Substitutions in a minibinder designed against a SatD family protein

The target was a SatD family protein from Gammaproteobacteria, with the sequence: MIGDLVASRRSSLRQQLQEQLKQALDDLNQDRTGLTSPYTITLGDEFQVVYEQADRVFADCLAIAAAVYPVRMRFSLSLGEISTELNPDQALGMDGPAFYQARDGIDQLKRSGELFRLAGLNDAEQPLATGGLGLFSHQLNKWNANRLHILNRLLQDWRVERIAEELNISEQAVYKNINSGGLHAVIRLLTALTQTLNESMRGRAC

The starting design, a minibinder of 67 residues, had the sequence: HPMPEYNPGYTPADRREYRRGLKIIILEAMTEIIENIARQSPPGDEDDAEIIAYLTAAVARSARRLQ

The site was largely helical. Target L128, L135, L189 and A192 formed a hydrophobic surface, with G131 and G132 alongside and the charged E125, K142, R188 and E199 around it. The binder covered it with helix 1, supported by helix 2. All structures and changes in binding described here came from computation, not from experiment. Each mutant was compared with the parent sequence, meaning the best design up to that point. Residues numbered above 100 belong to the target.

The first mutant combined M3L, Y10G and K23R, and was predicted to bind about as well as the parent sequence. In the binder's N-terminal loop, L3 settled against target T191, while G10 gave up the tyrosine's hydrogen bond to E199. In helix 1, R23 lay against A124, E125 and L128 just as lysine had. The substitutions were not kept.

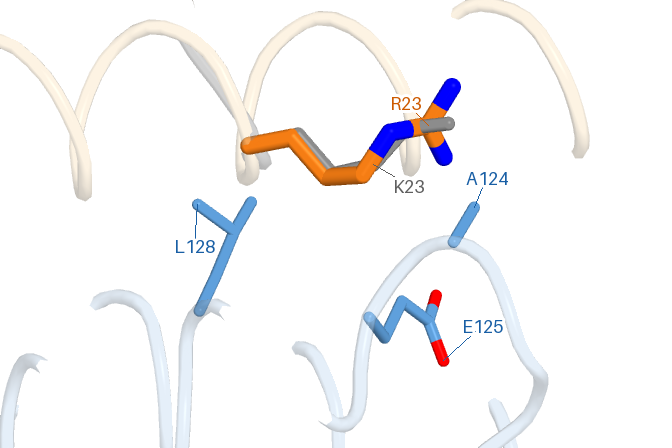
K23R beside target A124, E125 and L128, with the old side chain in gray, the new one in orange and target residues in blue. These views use one predicted model apiece and draw its polar contacts as dashes; some don't hold up in repeat predictions, and the text doesn't count them.

For M30F with R65F, the prediction in a word was worse. F30, in helix 1, covered the same target G131, G132 and L135 as methionine, but binder A29 lost R188 and I34 lost L135. In helix 2, F65 exchanged a hydrogen bond to the D123 backbone for packing against D123, A124 and P127. A rigid ring at position 30 may have displaced its neighbors, although either substitution could have been responsible.

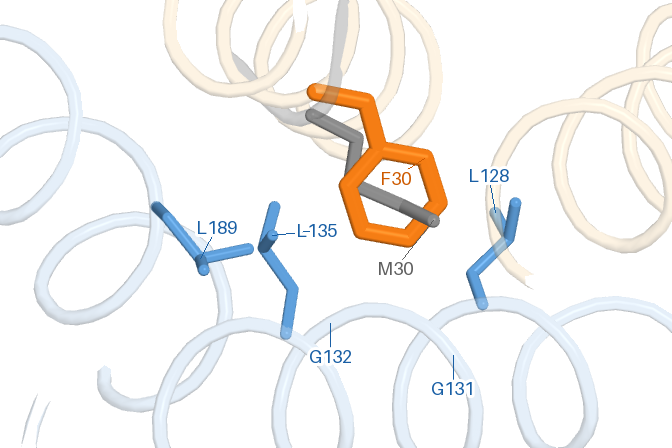
M30F with target G131, G132 and L135.

The R19Q, K23I, E32D form of the binder was expected to grip the target about as tightly as the parent sequence, which was retained. Along helix 1, Q19 stayed against target E199 but lost arginine's salt bridge to E125 and hydrogen bond to S200. I23 still reached E125 and L128, and the shorter D32 still paired with R188. The polar bonds of R19 therefore appeared dispensable in this combination.

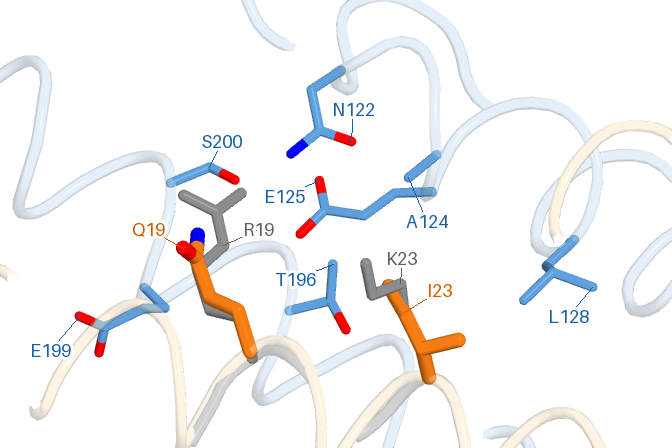
R19Q and K23I near target E125, L128, E199 and S200.

When I25L and I33V were made in helix 1, predicted binding again stayed about level, and neither was kept. L25 only grazed target A192, where isoleucine had rested. V33, shorter by a methyl group, lost L189 but held L135, A185 and V186, suggesting that a slightly smaller branched side chain could still serve this hydrophobic patch.

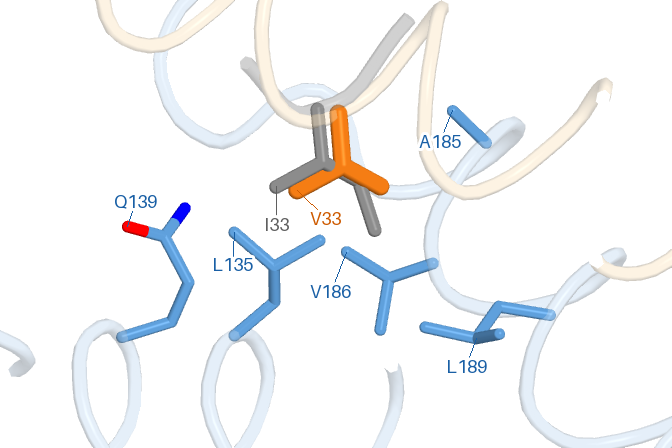
I33V among target L135, A185, V186 and L189.

The computed verdict on R19L with A29L was much worse. No reliable bound arrangement emerged, so there were no new contacts to inspect. Leucine could not supply the polar bonds of R19, but the glutamine mutant had lost those with little consequence. Crowding at position 29, where a small alanine had faced target R188 and L189, was a plausible but unproven cause.

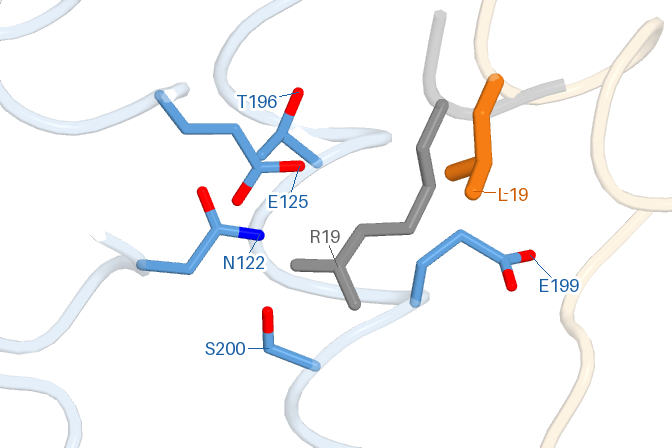
R19L near target E125, E199 and S200, with the mutant superimposed on the parent's pose.

The M3I, K23R form was predicted to hold the target about as firmly as the parent sequence. Binder M3 had only brushed target E199 and R202, whereas I3 lay against T191, A192 and Q195. R23 again reproduced the contacts of lysine. The extra loop packing brought no clear benefit, and the parent stood.

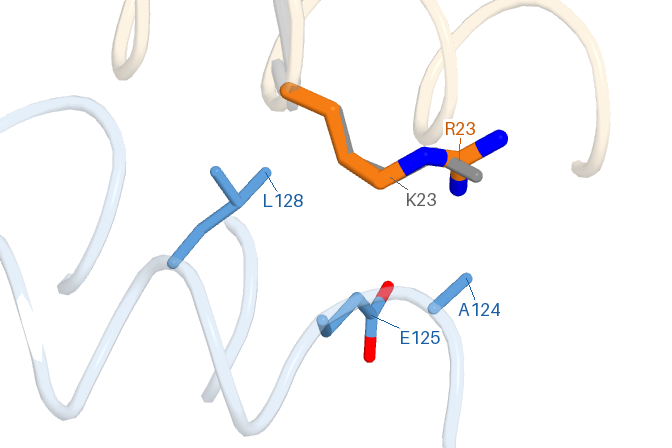
K23R alongside target A124, E125 and L128.

With N36H and D45N, the binder was expected to bind about equally well. H36, in helix 1, preserved the hydrogen bond to the target S180 backbone and added packing against S180, G181 and G182. In the loop between the helices, uncharged N45 lost the salt bridge to K142. The effects may have cancelled, or both may have been small, and neither substitution was carried forward.

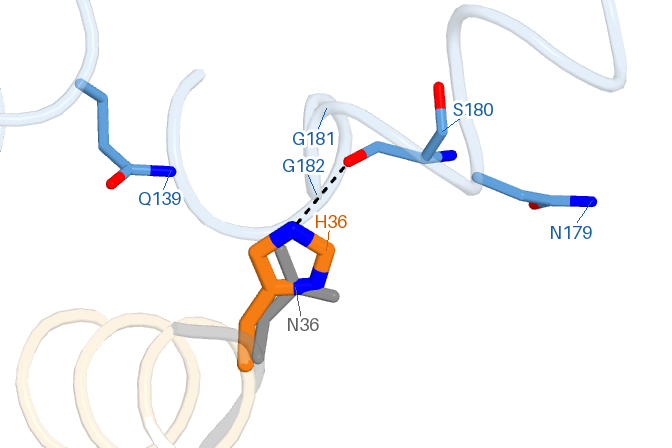
N36H next to target S180, G181 and G182.

In a word, the prediction for R15Y with I26W, both in helix 1, was worse. Y15 lost arginine's salt bridge and backbone hydrogen bond to target E199. Isoleucine 26 had nestled among target L128, L189, A192 and L193. Tryptophan reached out to E125 and T196 and hydrogen bonded to the A192 backbone, but left L189. The large ring may have fitted this hollow poorly, though its effect was not isolated.

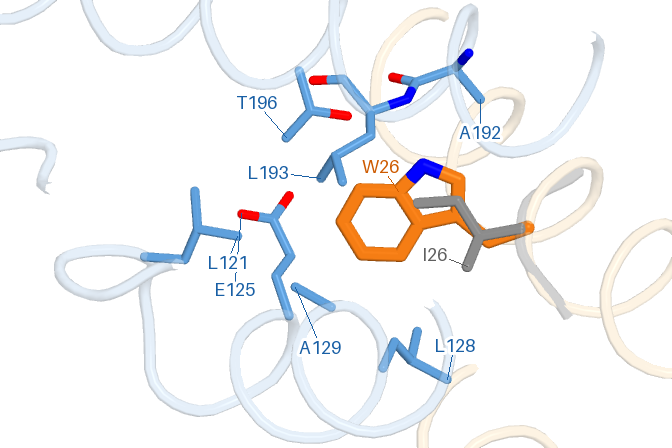
I26W among target L128, A192, L193 and T196.

The R15W, Y54R, S62Q form was predicted to grip the target far more tightly, and it became the parent sequence. W15 rested against target E199 in place of arginine's polar bonds. In helix 2, Q62 extended serine's contact with L128 to P127, while position 54 made no lasting target contact with either side chain. Elsewhere, binder M3 gained T191 and A192, and I51 gained L135. Better overall seating was one possible explanation, but no single substitution could be credited.

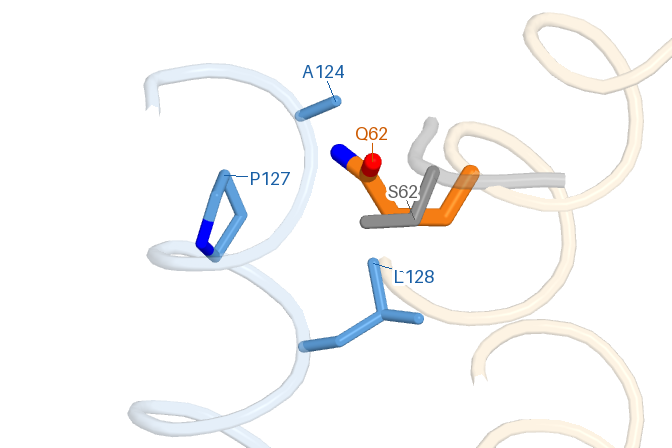
S62Q beside target A124, P127 and L128.

When M3Q, M30Y and D47S were introduced, predicted binding was much weaker. Q3 traded packing on target T191 and A192 for a hydrogen bond to Q195, and S47, in helix 2, bonded to K142. Y30 hydrogen bonded to the backbone of L128 and G132, but binder K23, I26 and A29 lost contact with E125, L193 and R188, respectively. As with phenylalanine, a ring at position 30 may have disturbed the packing of helix 1, and the new hydrogen bonds did not compensate.

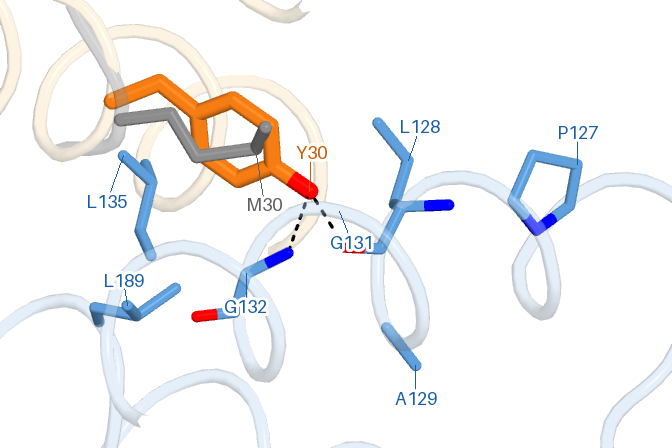
M30Y against target L128, G131, G132 and L135.

L27A with E32I was best summed up as neutral in the prediction, leaving the parent sequence in place. A27 retained only a glancing contact with target L128. I32 still lay against A185 but could not form glutamate's salt bridge to R188. New hydrogen bonds from binder Y18 to Q195 and Q40 to the S180 backbone may have offset these losses.

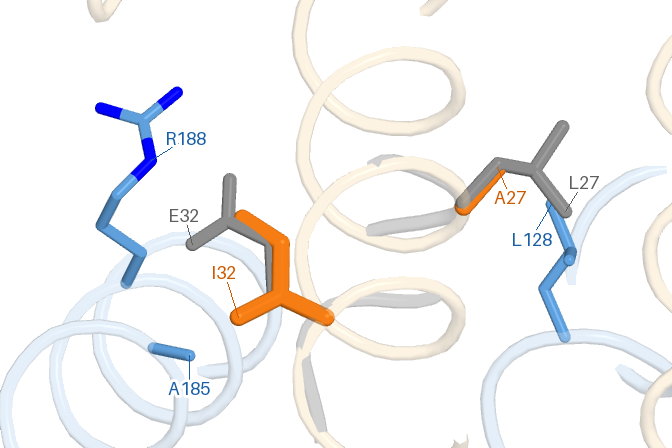
E32I and L27A near target L128, A185 and R188.

The W15R, I25E, Q62A form was computed to grip about as tightly as the parent sequence, and was not adopted. R15 recovered its polar bonds to target E199, E25 replaced packing on R188 and A192 with a salt bridge to R188, and A62 scarcely reached L128. Thus the earlier gain survived without W15 or Q62. Either E25 compensated or the retained R54 mattered indirectly, a question the contacts did not settle.

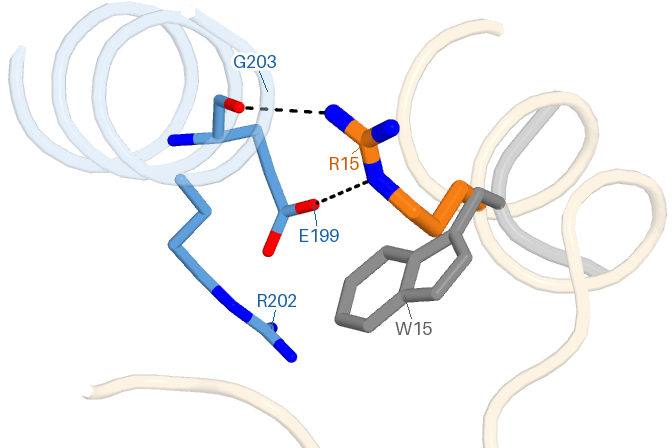
W15R with target E199, R202 and G203.

Once R19H and I51R were made, the binder was expected to bind far less well. H19 kept only its contact with target E199, much as the tolerated glutamine had. In helix 2, R51 bonded to E114 and H138 but abandoned L135, while binder L55 lost G131 and L22 lost T196. Putting a charge at the edge of the hydrophobic surface may have been the greater cost, though the two substitutions were not separated.

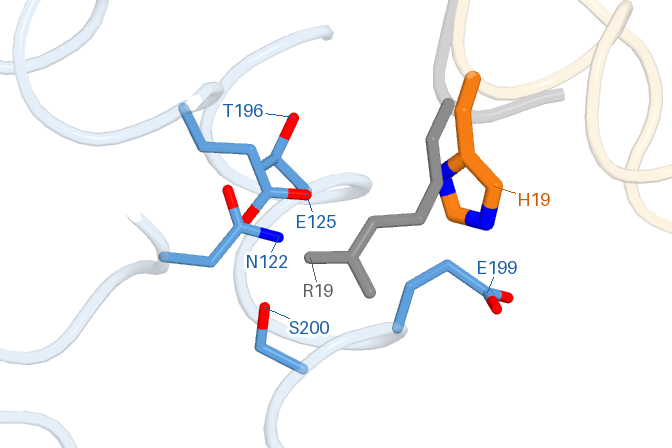
R19H near target E125, E199 and S200.

For Y18H, A29I and M30I, all in helix 1, the predicted result was much worse, with no dependable model of the complex. Y18 had been marginal to the interface, but A29 had sat against target R188 and L189, and M30 over G131, G132 and L135. Isoleucine branches close to the backbone, so it may have crowded either close approach.

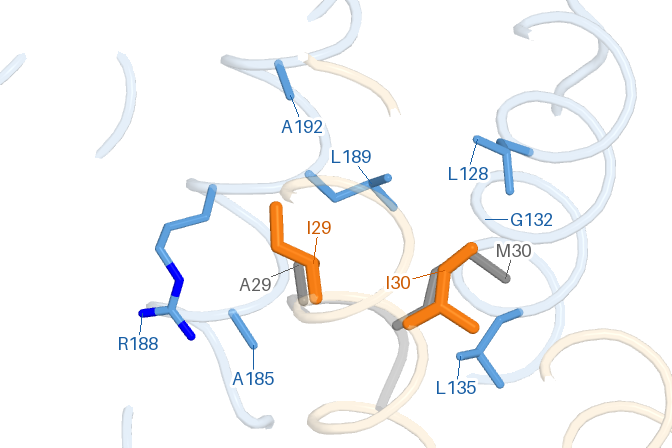
M30I and A29I near target G132, L135, R188 and L189.

The A29G, I37E, R65D form was predicted to grip the target much less tightly. G29 lost alanine's contacts with target R188 and L189, and binder I33 came away from L135 and L189. E37, in helix 1, went from packing on Q139 to hydrogen bonding with it and pairing with K142, while binder D45 lost that lysine. D65 had no lasting contact, where arginine had made little. Glycine removes a methyl group and tends to destabilize helices, so it may have loosened the central packing.

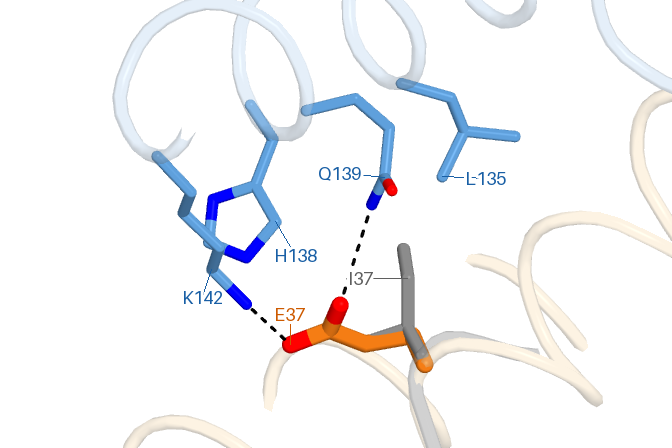
I37E beside target H138, Q139 and K142.

With R19Y, K23V and I33F in helix 1, predicted binding was far poorer, and no bound arrangement could be trusted. The substitutions removed a polar partner of target E125 and S200, shortened a side chain lying on L128, and put a ring among L135, A185, V186 and L189. Since valine had been tolerated at position 33, excess bulk there was a reasonable suspect, though not the only one.

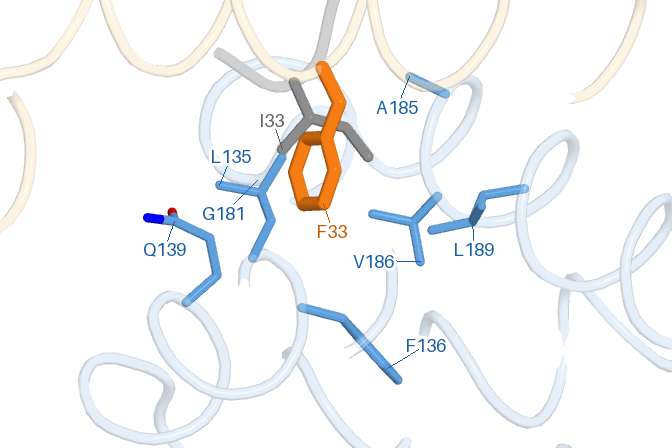
I33F among target L135, A185, V186 and L189.

For H1S with E5V, the prediction in a word was better, and this mutant became the parent sequence. Both positions lay in the N-terminal loop. S1 made the same backbone hydrogen bond to target R188 as histidine, and neither E5 nor V5 contacted the target steadily. Binder K23 lost E125 and Q62 lost P127, so the contacts did not explain the gain.

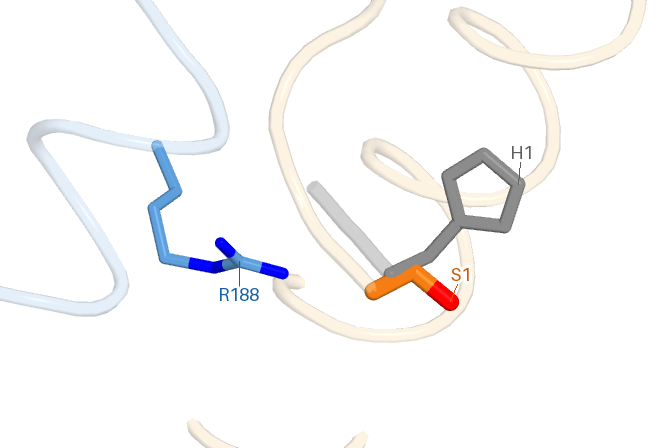
H1S next to target R188.

The best design overall carried H1S, E5V, R15W, Y54R and S62Q. It was predicted to bind far better than the starting design, with a confidently modelled interface, and its sequence was: SPMPVYNPGYTPADWREYRRGLKIIILEAMTEIIENIARQSPPGDEDDAEIIARLTAAVARQARRLQ

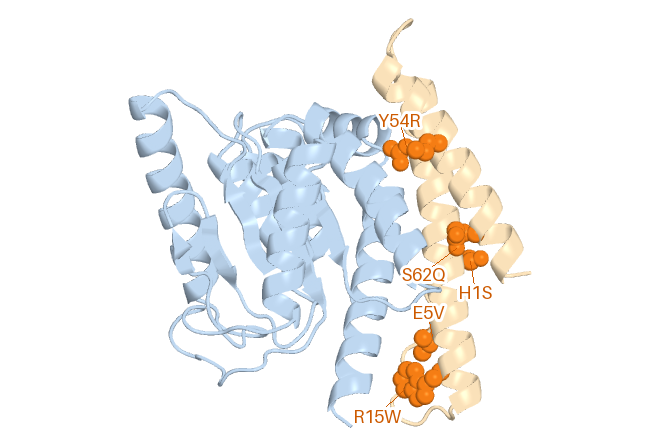
The whole final complex, with the target in pale blue, the binder in pale orange and side chains that differ from the start as orange spheres.

For this target, the predictions favored an aliphatic face on helix 1. Binder L22 and I26 covered the surface around target A192, a small alanine at 29 faced R188 and L189, flexible M30 lay over G131 and G132, and isoleucine or valine at 33 met L135, A185 and V186. Helix 2 added hydrophobic I51 and L55 against L135. Around this core, binder R19 paired with target E125, D45 and D48 paired with K142, and W15 rested on E199, although positions 15, 19, 23, 25, 32 and 45 all accepted other chemistry.

The predictions disfavored mutants with aromatic rings at 26, 30 or 33, a larger residue or glycine at 29, or a charge at 37 or 51. Because substitutions were always made in combination, these remained inferences. New hydrogen bonds and salt bridges did not rescue mutants that lost central packing, so the predictions favored preserving that close fit while varying the rim and the N-terminal loop.